Designing a minibinder against a Caballeronia DUF1488 protein

A glutamate in a loop is the most distinctive residue of this site on the DUF1488 domain-containing protein from Caballeronia. It places a negative charge near strands that offer both aliphatic and amide side chains. None of the binders here has been made or assayed, so all structures and binding effects are predictions.

Target sequence: MTFCQIMTSKPEINANISADSASVSFIALSRNNAIQCIITRKALEQCFWVPAGASDARLLKALLDGYERISARAHRKFLAHPASSIRLDVIDFAS

Starting binder, 71 residues: SPRERKRAFIREAREVLREIRRKGGDREKLRRYARQLRLILNALKNQPPSRNTLRQLRQMIERIARRVRAQ

Predicted starting complex, target first:
Amino acid sequence: MTFCQIMTSKPEINANISADSASVSFIALSRNNAIQCIITRKALEQCFWVPAGASDARLLKALLDGYERISARAHRKFLAHPASSIRLDVIDFAS
Amino acid sequence: SPRERKRAFIREAREVLREIRRKGGDREKLRRYARQLRLILNALKNQPPSRNTLRQLRQMIERIARRVRAQ
Repeated sequence: MTFCQIMTSKPEINANISADSASVSFIALSRNNAIQCIITRKALEQCFWVPAGASDARLLKALLDGYERISARAHRKFLAHPASSIRLDVIDFAS
Repeated sequence: SPRERKRAFIREAREVLREIRRKGGDREKLRRYARQLRLILNALKNQPPSRNTLRQLRQMIERIARRVRAQ
């Protein structure tokens, strides 16, 4: 219980890893929207410092650690192309 | 009905916000929970979310409620 301080500094999200472990679904909360999102494992590995083949727990940690950046990108994509679900892949984080 | 479920979720989120106002303990953590609940409330009020989105928002409210009540 005492180690929960780091976990409680992040937003509470309801993230679900796909059956094939290739993607993670979650809700991105913005000021006016709750956006259904899917982020690929490859995006987390290539853009959020996840080692290739990392555990599901490591993927979730990366999502939580990068939540602000990931949610901001999802929000921008949603505003440009409103949809019931927003998919984020490597291309969405390449500069 | 979807409208009745949405109203129940709003009512539950507002109740947890009231609990936070009365709760002692780690005020920074409680303030972050309150901000997240307000974001959820705004989303519920501003657009009709899909059934899947409503289910996930309810689960988030329930998780936050458990954390507040455990503190």

The binder docks through helices 2 and 3. Its Y33, Q36, R63, I64 and R67 surround that glutamate, target E12, while its L39, I40, A43, L57 and M60 cover target I27, L29 and A34. Each trial adds mutations to the best design so far, called the reference, and they are carried forward only if the variant improves on it.

1. In the A43V+Q56E+Q59R variant, predicted binding is weaker than in the reference. Originally, binder A43 rests on target A34, while binder Q56 and Q59 hydrogen-bond to target Q36 and N14, respectively. Charged replacements may suit these neutral partners less well, but the variant has no reliable pose to inspect.

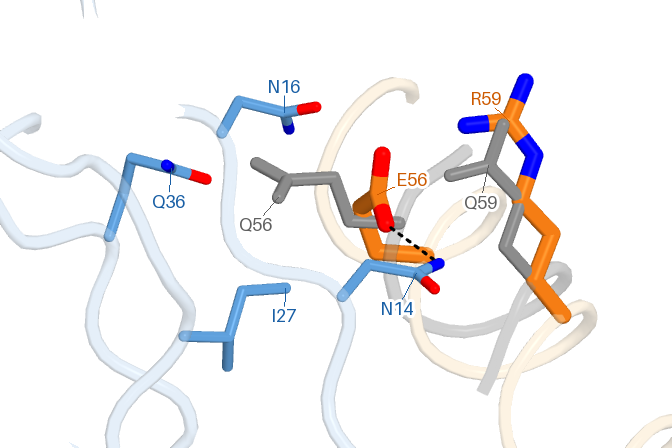
Q56E+Q59R near target N14, I27 and Q36, with old side chains gray, new ones orange and target residues blue. Throughout, dashed lines are the polar contacts of just the one model drawn; a bond that most other predictions lack is treated as absent in the text.

2. If R32Q+Q36T+P49L+R63K were made, binding would probably improve, so this becomes the reference. On helix 2, Q32 settles against target S9, and T36 keeps the hydrogen bond to the target E12 backbone. Binder K63 retains the salt bridge to target E12 and adds a hydrogen bond to the target I13 backbone. In the binder's loop, L49 makes no lasting contact, but Q47 now meets target N33 and A34. No single mutation can be credited.

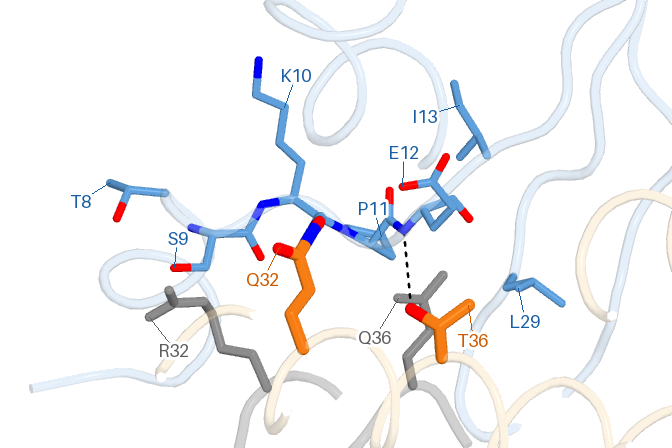
Q36T+R32Q near target S9, P11 and E12.

3. Carrying L39N+M60V+K63M, the binder is predicted to bind far worse, with no dependable pose. In the reference, binder L39 covers target L29, S30 and R31, and binder M60 lies on target N14 and I27. Shortening both while removing the charge at 63 plausibly costs packing and a salt bridge together.

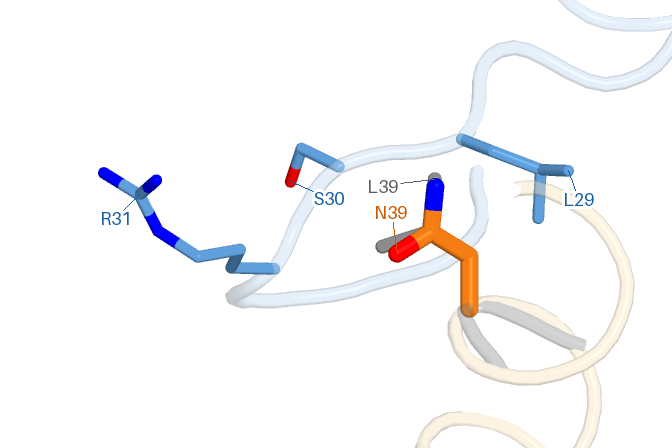
L39N, overlaid on the reference pose, near target L29, S30 and R31.

4. Introduced into the reference, L39I+Q47T+R55L+Q56Y produces a large predicted loss in binding. Binder R55 has no stable partner, but Q47 hydrogen-bonds to the target A34 backbone, and binder Q56 links target Q36 and the N14 backbone. A rigid tyrosine probably cannot copy that link, although the variant's placement is uncertain.

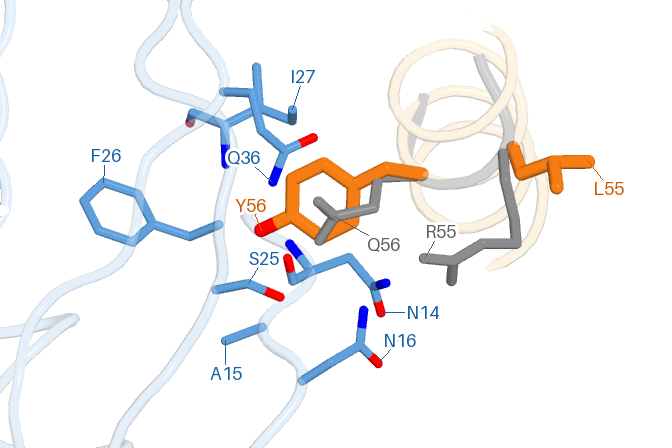
Q56Y+R55L, overlaid on the reference pose, near target N14, I27 and Q36.

5. Q47L+T53L+R67K is expected to make the binder bind worse. Binder K67 preserves the salt bridge to target E12. Both leucines still touch the target, but the hydrogen bonds from binder Q47 to the target A34 backbone and from binder T53 to target Q36 disappear. The leucine packing may not repay that loss.

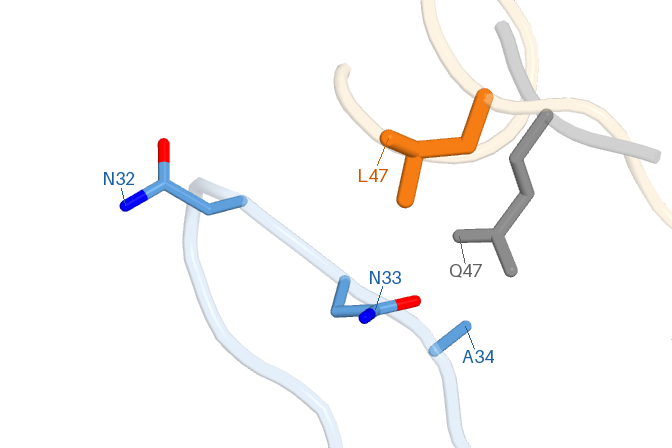
Q47L near target N32, N33 and A34.

6. In the L39F+I40F+Q47E variant, computed binding is far weaker, and no trustworthy pose emerges. Binder L39 lies against target L29 in the reference, and binder I40 grazes it. Adjacent aromatic rings may overfill this space, while E47 brings a charge to a neutral patch.

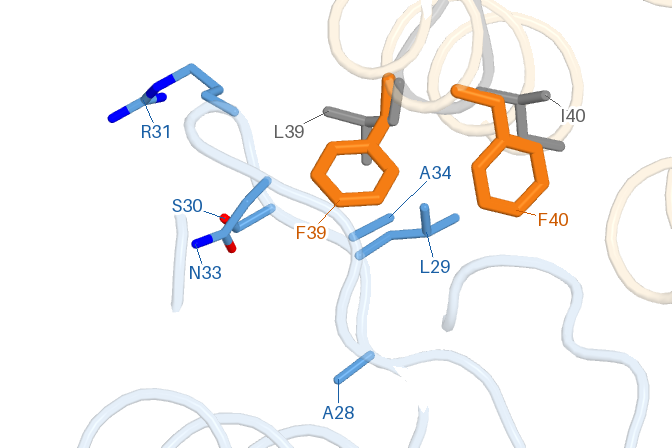
L39F+I40F, overlaid on the reference pose, near target L29, S30 and A34.

7. If R35K+Q56M+Q59D were made, binding would probably be compromised. Binder M56 lies on target F26 and I27 but gives up the glutamine's hydrogen bonds. The shorter D59 hardly reaches target N14, and binder K35 finds no steady partner. Hydrophobic contact seems a poor substitute for these polar links from helix 3.

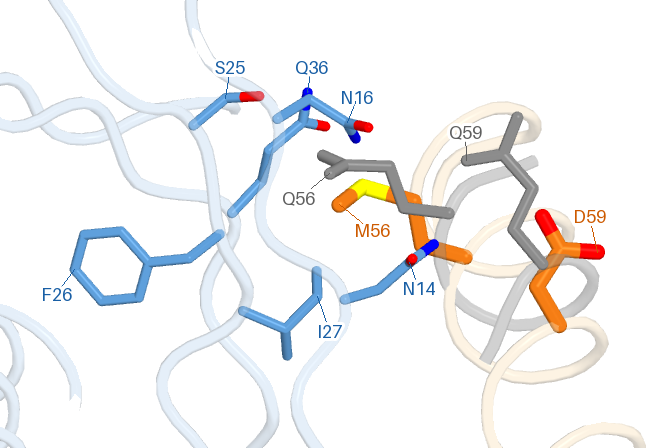
Q56M+Q59D near target N14, F26, I27 and Q36.

8. Carrying T36F+I40W+Q56L+K63V, the binder is predicted to bind far worse. The mutations remove side chains that hydrogen-bond to the target backbone from E12 to N14, along with a salt bridge, and add bulk near target L29. No pose is reliable, but leaving that polar loop without these partners is a likely cost.

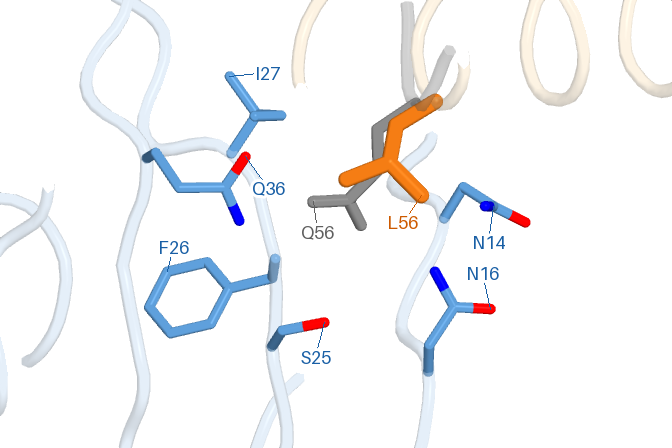
Q56L, overlaid on the reference pose, near target N14, I27 and Q36.

9. Introducing L39I+Q47N+L57K produces a large loss in modelled binding and leaves the docking uncertain. Binder L57 normally rests on target I27, where lysine would put a charge against hydrocarbon. Altered branching at binder position 39 and a shorter amide at 47 could also contribute.

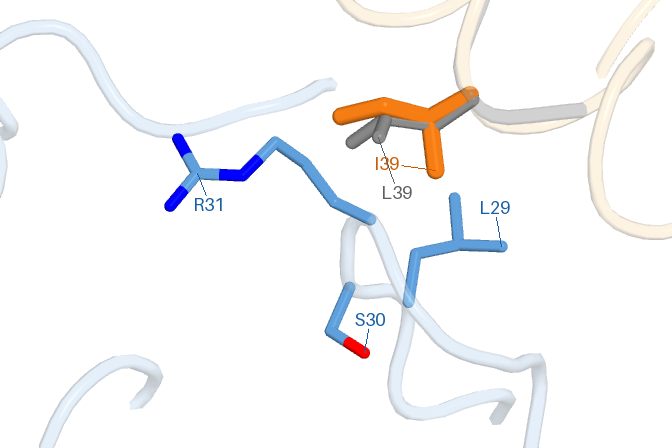
L39I, overlaid on the reference pose, near target L29, S30 and R31.

10. Q47A+T53V+K63R is predicted to make the binder bind better, giving a new reference. Binder V53 exchanges the hydrogen bond to target Q36 for packing across target I27 and A34, a good match for a compact hydrophobe. Binder A47 drops a backbone hydrogen bond but still touches target N33, and binder R63 pairs with target E12 while hydrogen-bonding to N14. Elsewhere, binder R35 gains a salt bridge to target E68, and binder I40 and A43 meet target L29 and N33. Together, these contacts apparently outweigh the lost hydrogen bonds.

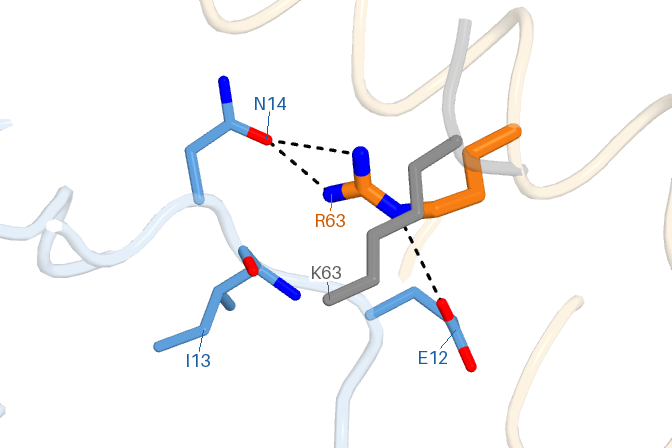
K63R near target E12, I13 and N14.

11. In the A47L+Q59S+R63E variant, predicted binding is far weaker, and the binder docks differently. Its L47 still touches target N33, but its S59 loses target N14, and its E63 ends up against target L64. Repulsion between the new glutamate and target E12 may drive the move.

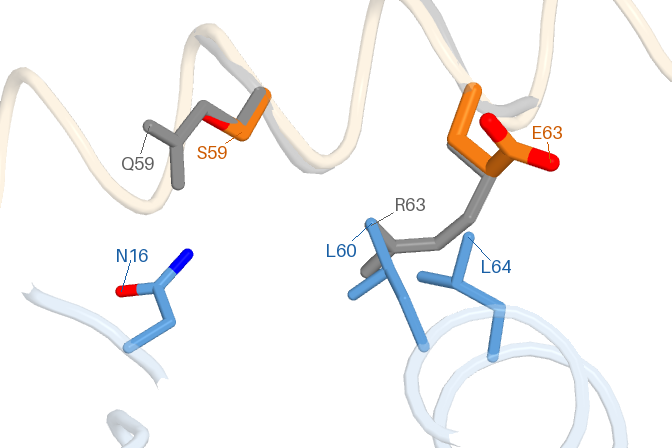
R63E+Q59S near target N16, L60 and L64, with the old binder overlaid on the new pose.

12. If R35M+M60R+R63K+R67K were made, binding would probably be severely compromised. Binder M35 cannot keep the salt bridge to target E68, and R60 puts a long, charged side chain where methionine fits against target I13 and N14. These look more disruptive than the lysine swaps, though there is no credible pose to check.

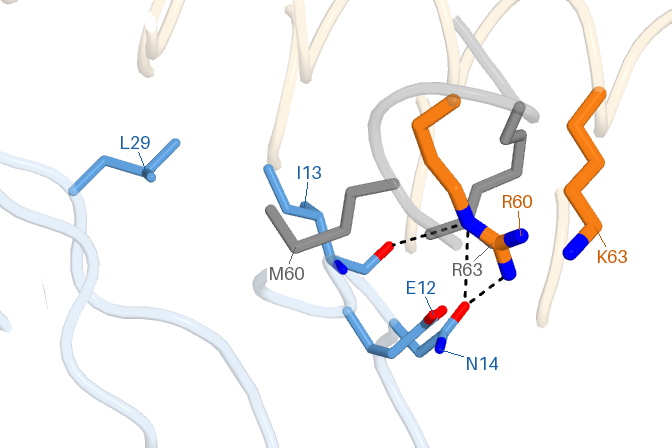
M60R+R63K near target E12, I13 and N14.

13. Carrying I40V+L57I+Q59S, the binder is expected to bind worse. Its V40 still touches target L29 and its S59 still hydrogen-bonds to target N14, but its I57 only brushes target A34. The salt bridge to target E68 also goes, and new contacts with target E12 apparently do not compensate. Even modest changes of shape can matter.

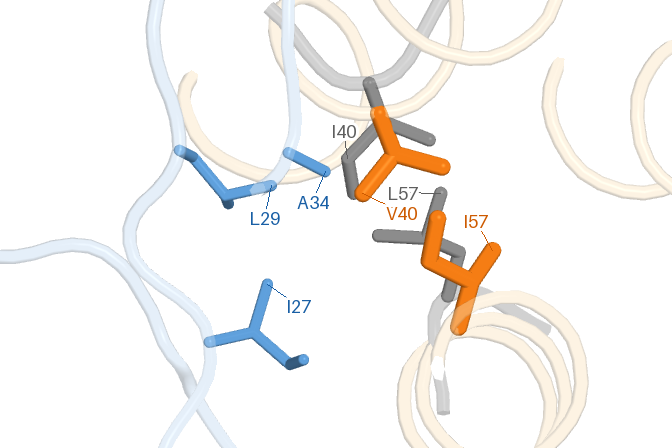
L57I+I40V near target I27, L29 and A34.

14. Introduced into the reference, R35N+M60N+R63W produces about no net change in predicted binding and is not kept. In a shifted pose, binder W63 spreads over target E12, I13 and N14, binder N60 hydrogen-bonds to the target N14 backbone, and binder K29 takes over the salt bridge to target E12. Links to target Q36 and E68 are lost, so gains and losses seem to cancel.

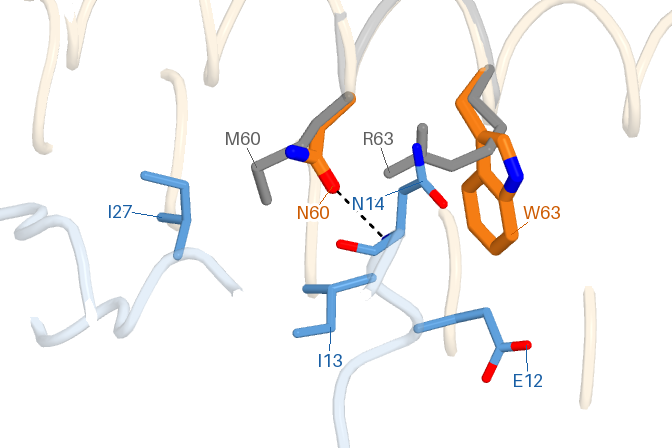
R63W+M60N near target E12, I13 and N14, with the old binder overlaid on the new pose.

15. Y33W+L57Y+Q59E+R63E is predicted to make the binder bind far worse, with no settled pose. Both glutamates replace hydrogen-bond partners of target N14 and may repel target E12. The larger aromatics could also crowd target E12 and A34, where binder Y33 and L57 sit.

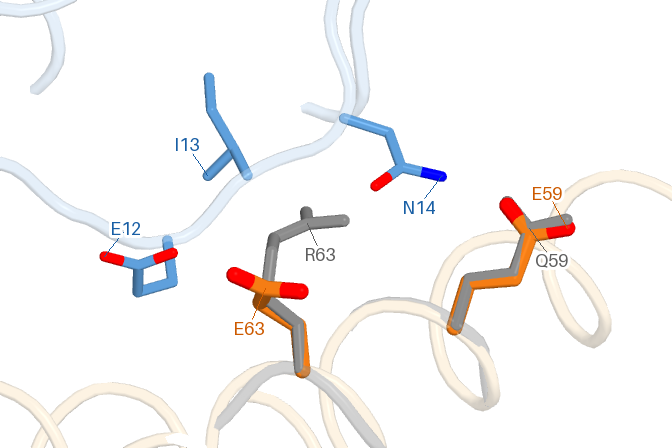
R63E+Q59E, overlaid on the reference pose, near target E12, I13 and N14.

16. In the Y33F+R35M+A43F+R67A variant, computed binding is far weaker. Binder A43 nestles against target N33 and A34, probably leaving little room for a phenyl ring, and binder M35 cannot pair with target E68. Without a reliable pose, the cause stays open.

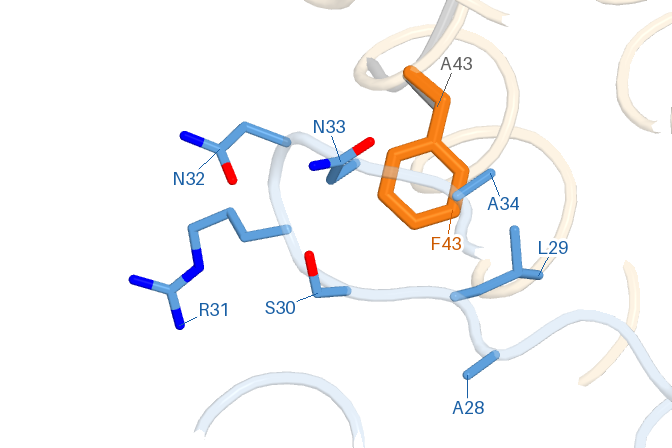
A43F, overlaid on the reference pose, near target L29, N33 and A34.

17. If R35H+I40L+Q56N+L57Y were made, binding would probably suffer. The binder adopts another pose, with its L40 and Y57 on target I27 and its H35 reaching target F3 and R31. Its N56 hydrogen-bonds to target N16 and S25 instead of Q36. New contacts alone are thus no evidence of improvement.

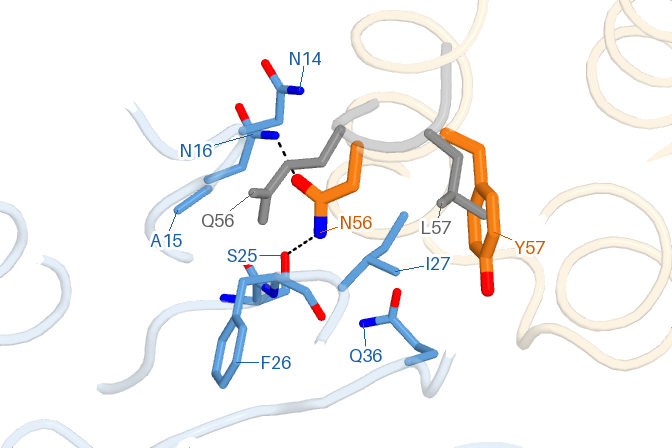
Q56N+L57Y near target N16, S25 and I27, with the old binder overlaid on the new pose.

18. Carrying E12Q+L39Q+R63K, the binder is predicted to bind better and becomes the reference. Its own residue 12, on helix 1, has no steady target contact before or after. Binder Q39 stays on target L29 but leaves S30, and binder K63 keeps the hydrogen bond to target N14 without the salt bridge. Binder N42 and R67 gain packing on target N32 and P11. These mixed changes do not clearly explain the gain.

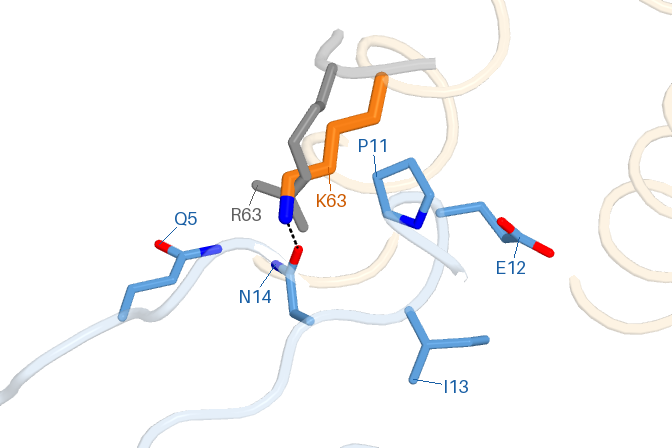
R63K near target P11, E12 and N14.

19. Introducing V53T+Q56E+R67S produces a large predicted loss in binding. Binder T53 only skims target I27 and A34, and the short S67 leaves target P11. Binder E56 hydrogen-bonds to target N14 instead of Q36, which also loses its bond to binder N52. Helix 3 appears to loosen its hold on the strands.

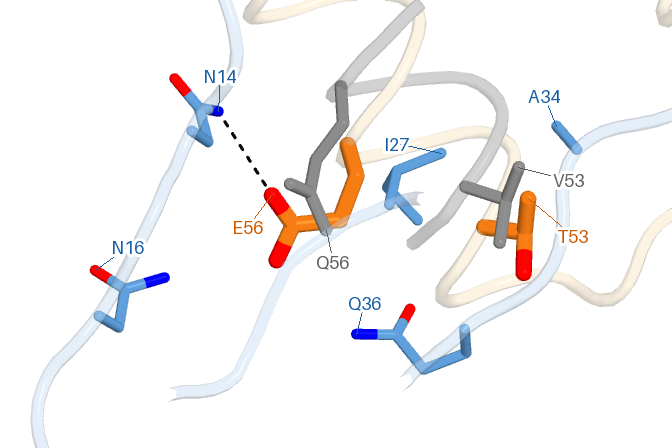
Q56E+V53T near target N14, I27, A34 and Q36.

The best design comes from trial 18 and is predicted to bind far better than the start, with a confidently modelled interface. Its net changes are E12Q+R32Q+Q36T+L39Q+Q47A+P49L+T53V+R63K.

Final sequence: SPRERKRAFIRQAREVLREIRRKGGDREKLRQYARTLRQILNALKNAPLSRNVLRQLRQMIEKIARRVRAQ

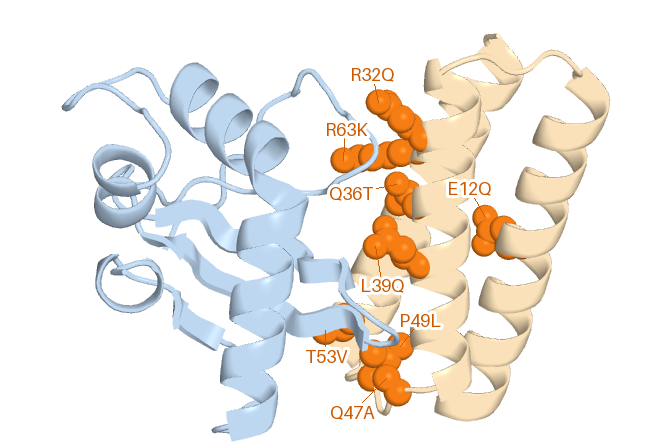
The final complex, with the target pale blue, the binder pale orange and side chains that differ from the start as orange spheres.

Against the target's strands, the predictions favor aliphatic binder residues of modest size: I40 on target L29, A43 and A47 by target N33, V53 on target I27 and A34, and L57 on target A34. Glutamine serves at binder position 39. They also favor neutral amides facing amides, with binder N52 and Q56 on target Q36 and binder Q59 on target N14. Every variant replacing Q56 or Q59 fares worse, though always alongside other mutations.

Along the target loop from P11 to N14, the predictions favor packing from binder Y33, T36, M60, I64 and R67, with lysine or arginine at 63, which need not form a salt bridge. They disfavor designs with acidic residues at binder positions 56, 59 or 63, aromatic bulk at 39, 40, 43 or 57, or lysine at 57. Because no mutation is tried alone, each preference is an inference from combinations.